# Designing a minibinder for a Streptomyces STAS domain

The binder covers a patch of a STAS domain-containing protein from Streptomyces, where acidic loops lie beside helices bearing nonpolar and polar side chains. Structures and outcomes alike are computed, so each effect is a difference between predicted interfaces and none has been measured.

Target sequence: MDADAHLPVPPRPPAVVVVQGDMDLDTSAPLAESLLAAAHANPVVVLDTSGITFADSAFLNLLLQAHALTELRIAGPPHQLQRLLEMTGADAVLQLHPTVRAASSAVPLSDREAG

Starting binder, 76 residues: SYEEELEEDIRELAEQAEELERRAEERGEGDEKLRRRAKGLRRNAKFLEEFRDSVKDPEKLKKFLDSHGAFRRAFQ

Computed backbone of the complex, before any changes:
Amino acid sequence: MDADAHLPVPPRPPAVVVVQGDMDLDTSAPLAESLLAAAHANPVVVLDTSGITFADSAFLNLLLQAHALTELRIAGPPHQLQRLLEMTGADAVLQLHPTVRAASSAVPLSDREAG
Amino acid sequence: SYEEELEEDIRELAEQAEELERRAEERGEGDEKLRRRAKGLRRNAKFLEEFRDSVKDPEKLKKFLDSHGAFRRAFQ
């Protein structure tokens, strides 16, 4: 069945979670509920961070929790968030994309590892 | 150097927090927002300070990683 060997798996659009505003210990709790639920339910989650106006280490901890549960793709990190990720070394661990479109189009790690 | 970059980042965060605290004391618009961001910047600085101190001492490193489980898992 040669055609099946070259048919792409029909893309299931990744779950996209959008976050806006300041993300700190107090303001990130509602996001934590929705993001972790999405991470449990989906093999890939795109987190659109382009609307974040400030982020602290509590938000970073949430990102790392989600990272442990799913293939988390961070889309559009604003400068202040990008600096936080750099200062902590998390930019070497988390998957960063410039836009939601780029993050949504990326090939799942499981497919790349399967080769 | 690595240690110099870490110390500079800690200082940068503390200076930014002090600036936001100063602006909040001047009672500008967004006073509560400035105070919350300042607290966030101080949490970021404290995180880096604890990490800096842990590099010098294996027992402090273990304590740091135990207190920051998600961070530990991500970097293993």

Every mutation is in the binder and is made on the running best, initially this starting design.

## Mutant 1

Q: F71, in helix 4, rests on target L64. Is the F71->Y mutant predicted to bind more weakly or more strongly than the running best?

A: Probably neither; predicted binding is roughly equal, and the mutation is set aside. Tyrosine keeps L64 and hydrogen-bonds to the target's T88 backbone, while binder F75 loses target A90. The new bond may only repay the cost of removing water from the hydroxyl.

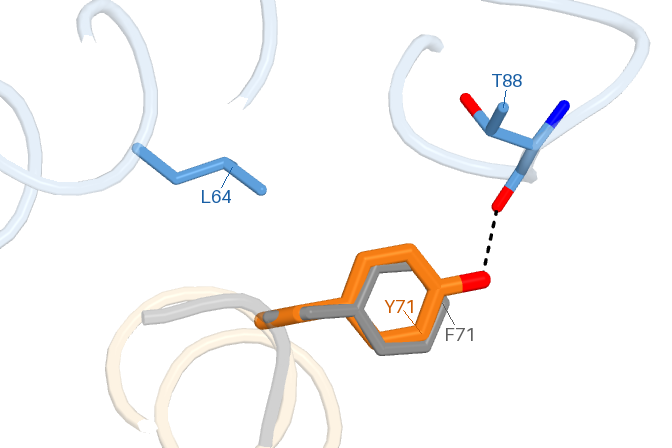
F71->Y beside target L64 and T88, with the old side chain gray, the new one orange and target residues blue. Throughout, dashed lines are the polar contacts of just the one model drawn; the description keeps to bonds found in a majority of the models.

## Mutant 2

Q: G40 (helix 2) grazes target F54 and D56. In helix 4, A70 contacts target L64 and Q65, and A74 brushes L64, H67 and V93. Good or bad for predicted binding: G40->A, A70->S and A74->F?

A: Very bad, by prediction. No reliable pose emerges. Enlarging three small residues may crowd the interface, though none can be blamed individually.

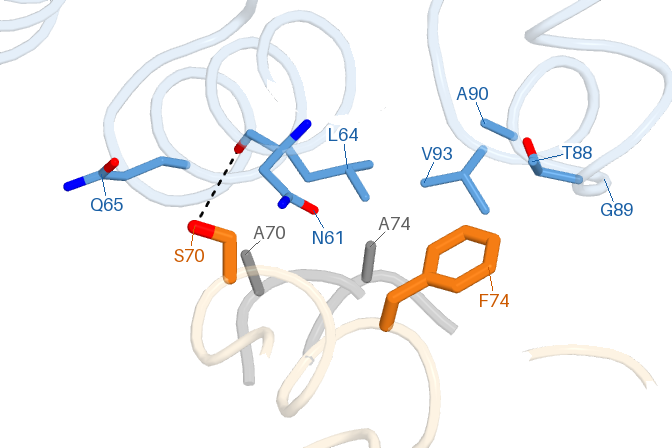
A74->F and A70->S near target L64, Q65 and V93.

## Mutant 3

Q: D9, in helix 1, forms a salt bridge with target R83 and touches M87. Would you expect D9->E to destabilise the complex?

A: No, the modelled complex is likely stabilised greatly, making this the running best. Glutamate keeps both contacts. Binder L6 gains target M87 and F71 gains T88, although R37 stops packing against D22. The extra methylene may let the salt bridge form with the helices better seated.

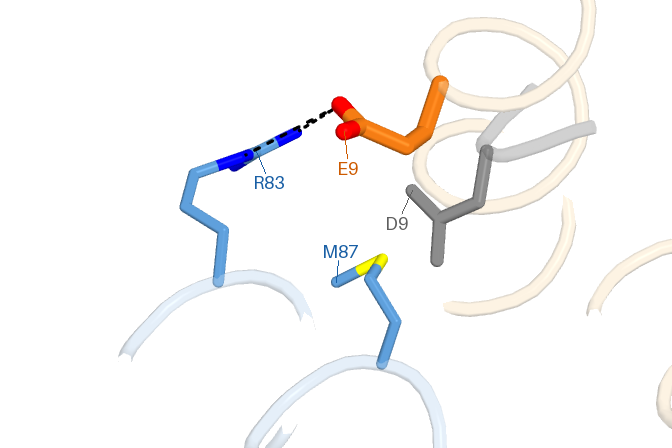
D9->E with target R83 and M87.

## Mutant 4

Q: G40 lies just within reach of target F54 and D56. After G40->N, is the binder predicted to bind more or less avidly?

A: Far less avidly, the prediction suggests. Asparagine hydrogen-bonds to target D24 and lies against D24 and F54, so the new contacts do not explain the loss. Perhaps glycine lets helix 2 approach more closely, which would also fit mutant 2.

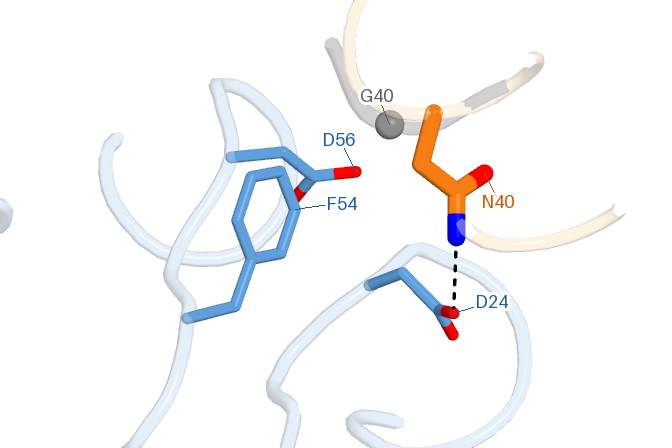
G40->N among target D24, F54 and D56.

## Mutant 5

Q: N44, in helix 2, hydrogen-bonds to the target backbone at A55 and S57 and touches D56. Nearby L48 meets target M87, while F75 in helix 4 covers G89, A90 and V93. Would N44->Y, L48->I and F75->M weaken or strengthen predicted binding?

A: Weaken it greatly, most likely. The model cannot place the binder confidently. Losing the amide's backbone bonds is a plausible cause, but the other mutations may contribute.

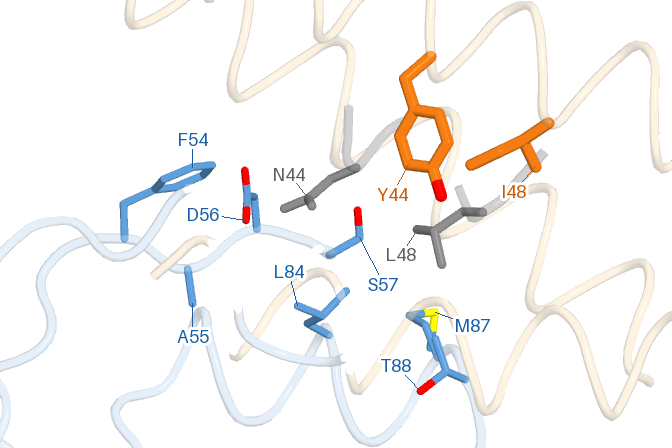
N44->Y and L48->I, overlaid on the earlier pose, near target A55, S57 and M87.

## Mutant 6

Q: E9 pairs with target R83 and touches M87; A70 sits against target L64 and Q65. Good or bad for modelled binding: E9->K and A70->E?

A: Predicted to be very bad. Both positions keep their packing partners, but the salt bridge disappears. Lysine may repel target R83, and glutamate may be uncomfortable beside nonpolar L64.

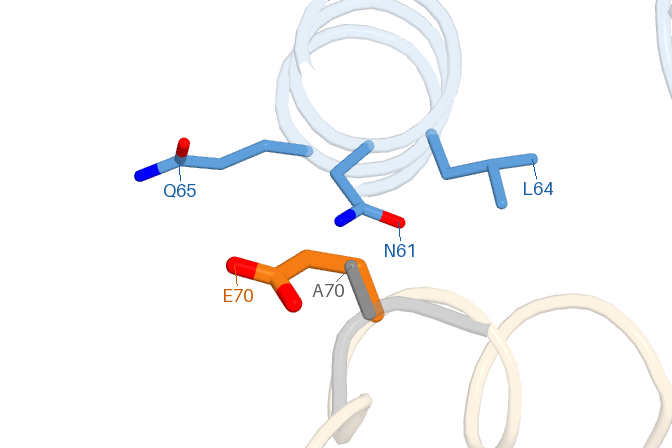
A70->E beside target N61, L64 and Q65.

## Mutant 7

Q: In helix 2, K39 has no lasting target contact, and L48 touches target M87. Would you expect K39->R and L48->M to destabilise the complex?

A: No, it is predicted to be stabilised, and both mutations enter the running best. R39 forms a salt bridge with target D26, and M48 spans L84 and M87. Binder R36 gains target T27, while F71 loses T88. Greater reach at either mutated position could explain the improvement.

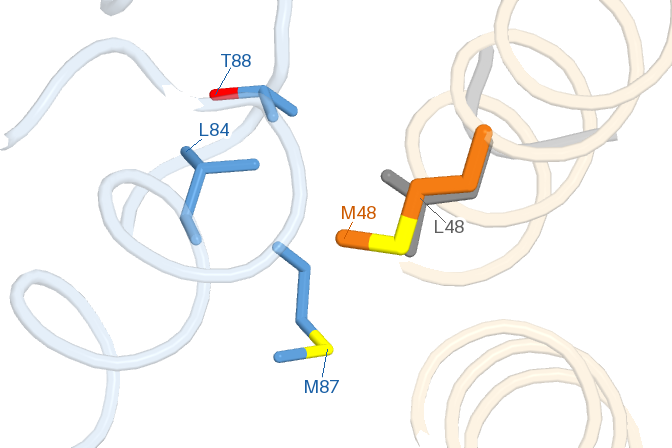
L48->M with target L84, M87 and T88.

## Mutant 8

Q: Along helix 2, R36 pairs with target D24 and touches D26 and T27, R37 pairs with D22 and touches F54, and F51 rests on T88. After R36->V, R37->E and F51->N, is predicted binding more or less avid?

A: Much less avid in the model, which finds no convincing pose. Removing two positive charges and adding a negative one probably suits the acidic loop poorly, and the lost ring may matter too.

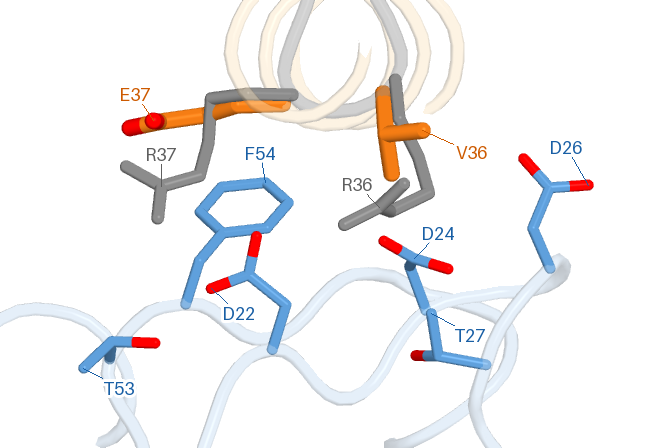
R36->V and R37->E, overlaid on the earlier pose, near target D22, D24 and F54.

## Mutant 9

Q: N44 bonds to the target's A55 and S57 backbone, alongside D56. Is the N44->D mutant predicted to bind more weakly or more strongly?

A: Far more weakly, most likely, with no dependable pose in the model. Aspartate is nearly the same size, so chemistry is the probable cause: it lacks the amide's hydrogen-bond donor and brings negative charge near target D56.

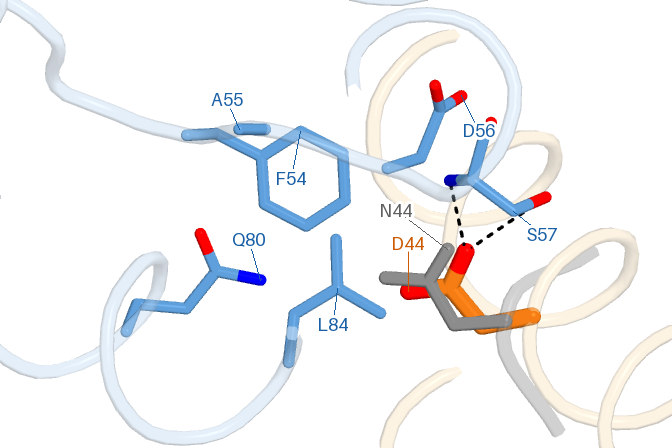
N44->D near target A55, D56 and S57.

## Mutant 10

Q: In helix 4, A70 contacts target L64 and Q65, F71 contacts L64, and F75 contacts G89, A90 and V93. Good or bad for predicted binding: A70->D, F71->H and F75->L?

A: Very bad, according to the model. None of the three keeps a consistent target contact. A more polar face with less bulk probably grips this largely nonpolar patch poorly.

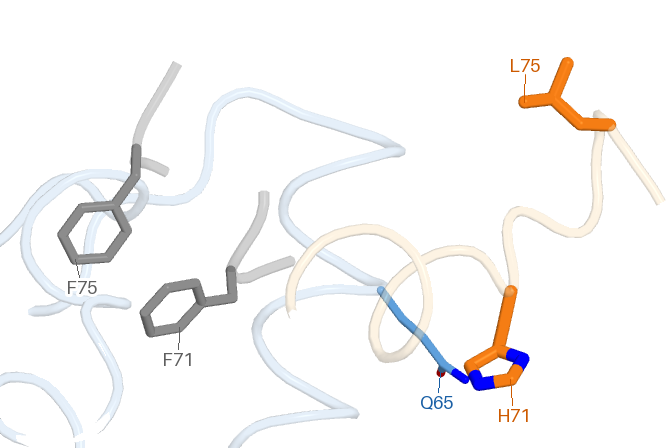
F71->H and F75->L, with the old binder overlaid on the new pose and target Q65 drawn.

## Mutant 11

Q: R37 bridges to target D22 and leans on F54, while A74 skims target L64, H67 and V93. Would you expect R37->F and A74->E to destabilise the complex?

A: Yes, and severely, by prediction. The binder's placement becomes uncertain. Phenylalanine cannot make the salt bridge, and glutamate brings charge toward nonpolar residues; either could be responsible.

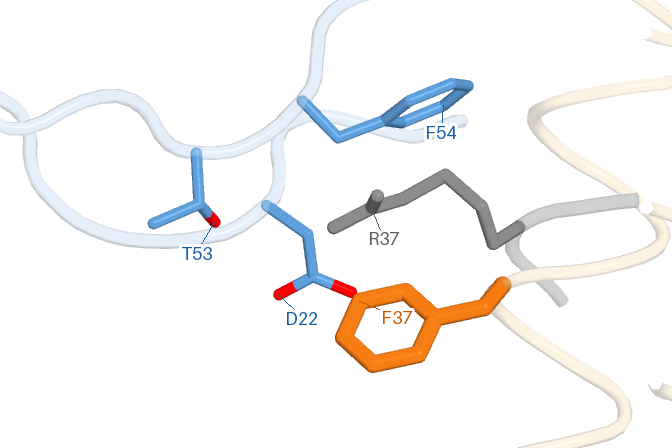
R37->F near target D22, T53 and F54.

## Mutant 12

Q: K33, in helix 2, scarcely reaches target D22, and A70 meets L64 and Q65. After K33->R and A70->R, is modelled binding more or less avid?

A: Predicted binding is far less avid. R33 finds no stable partner. R70 touches and hydrogen-bonds to target Q65 but leaves L64, and binder F75 loses target A90. The long side chain at 70 may disturb helix 4.

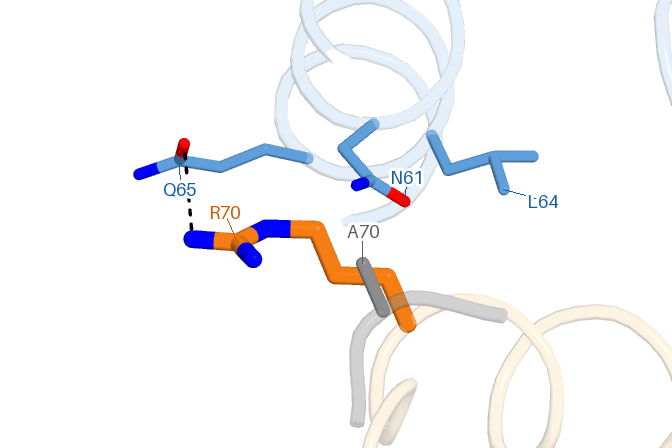
A70->R beside target N61, L64 and Q65.

## Mutant 13

Q: L6 (helix 1) touches target M87. R36 pairs with target D24 and contacts D26 and T27, while R43 (helix 2) pairs with D56 and touches L25. Would L6->M, R36->I and R43->K weaken or strengthen predicted binding?

A: Weaken it sharply, most likely. M6 keeps target M87, K43 keeps only its salt bridge, and I36 merely touches D24. Binder Y2 loses target M87, M48 loses L84, and R39 loses its bridge to D26. A loosened hold on the acidic loop is a reasonable explanation.

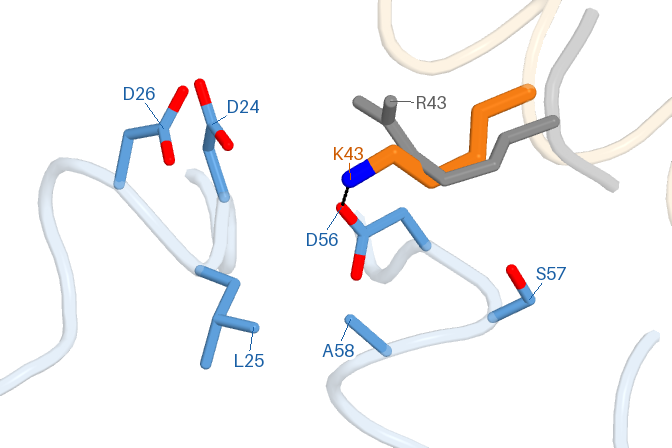
R43->K near target L25 and D56.

## Mutant 14

Q: R39 pairs with target D26, and N44 bonds to the target's A55 and S57 backbone beside D56. Good or bad for predicted binding: R39->K and N44->Y?

A: Computed to be very bad, with no trustworthy pose. Earlier designs dock with K39, so suspicion falls on tyrosine, which is bulky and cannot reproduce the amide's bonds.

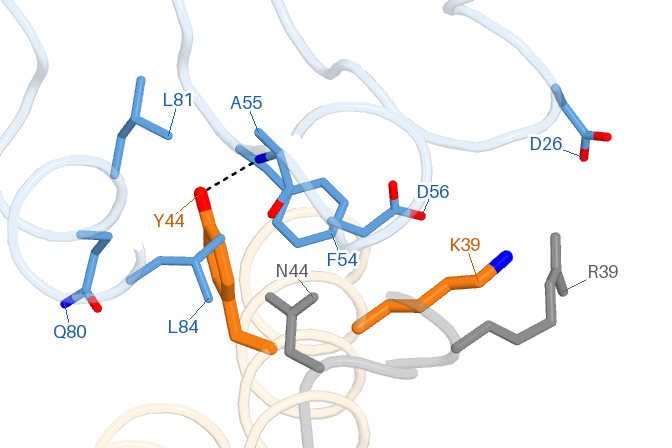
N44->Y and R39->K near target D26, A55 and D56.

## Mutant 15

Q: Y2 (helix 1) touches target M87 and hydrogen-bonds to its backbone. F47 (helix 2) contacts target S57, L60 and T88. Binder D57, in a loop, has no persistent target contact. Would you expect Y2->F, F47->L and D57->S to destabilise the complex?

A: No, the modelled complex is likely stabilised, and all three join the running best. F2 touches target M87 without the hydrogen bond, L47 keeps S57 and T88, and the new serine remains unengaged. Binder N44 gains target L84 and F51 gains M87 and G89, while F75 loses A90. Smaller leucine may let helix 2 settle, but its contribution is not isolated.

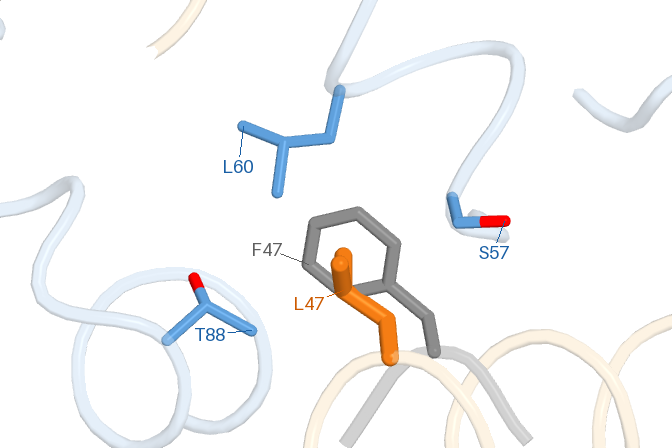
F47->L with target S57, L60 and T88.

## Mutant 16

Q: L47 lies against target S57 and T88. After L47->M, is predicted binding more or less avid?

A: Far less avid, the model suggests. Methionine keeps both contacts and adds target L60, while binder F71 loses L60 and T88 and gains A90. Like the earlier phenylalanine, methionine reaches L60, and it may displace F71 in doing so.

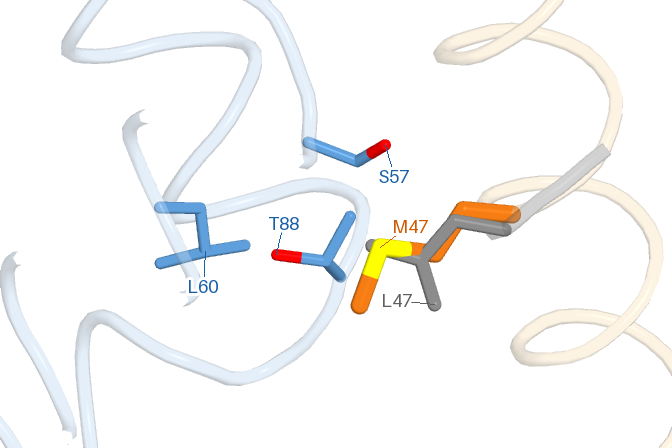
L47->M with target S57, L60 and T88.

## Mutant 17

Q: L6 rests on target M87. Is the L6->I mutant predicted to bind more weakly or more strongly?

A: Probably neither; the predictions are roughly equal, and leucine stays. Isoleucine keeps the contact, suggesting that either branching pattern fits.

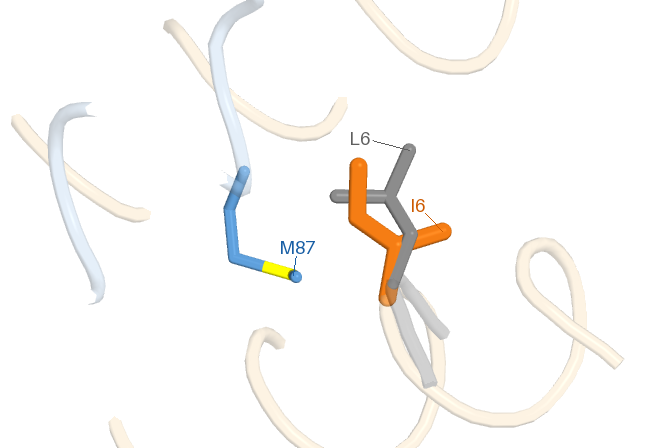
L6->I beside target M87.

## What this target wants

The overall best is mutant 15, predicted to bind far better than the start, with a confidently modelled interface. It carries Y2->F, D9->E, K39->R, F47->L, L48->M and D57->S.

Final binder: SFEEELEEEIRELAEQAEELERRAEERGEGDEKLRRRARGLRRNAKLMEEFRDSVKSPEKLKKFLDSHGAFRRAFQ

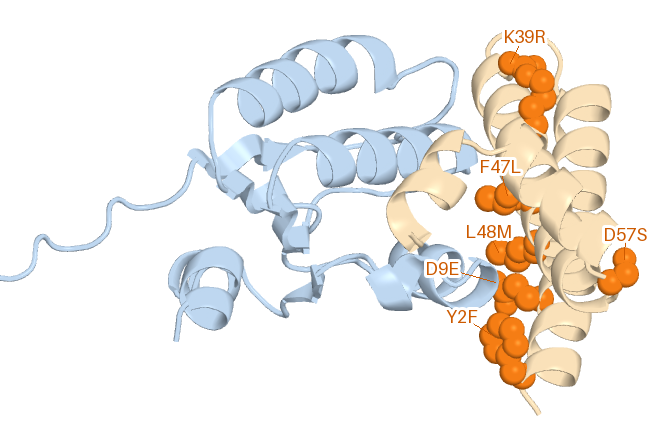
The final complex, with the target pale blue, the binder pale orange and side chains that differ from the start as orange spheres.

The predictions favor arginines along helix 2: binder R36, R37, R39 and R43 pair with target D24, D22, D26 and D56, respectively. Target R83 suits the opposite charge, with glutamate preferred to aspartate at binder position 9. Single mutations also support glycine at 40, asparagine at 44 and leucine over methionine at 47.

Nonpolar side chains carry the rest. Binder F2, L6, M48 and F51 surround target M87, and L41 meets F54. In helix 4, small A70 and A74 and aromatic F71 and F75 cover target L60, L64, T88 and V93. Isoleucine at 6 and tyrosine at 71 appear tolerated.

The predictions argue against acid or bulk at 44 and, on evidence from combined mutations, against removing the arginines or charging helix 4's contact face. An added hydrogen bond or contact does not by itself mean better predicted binding.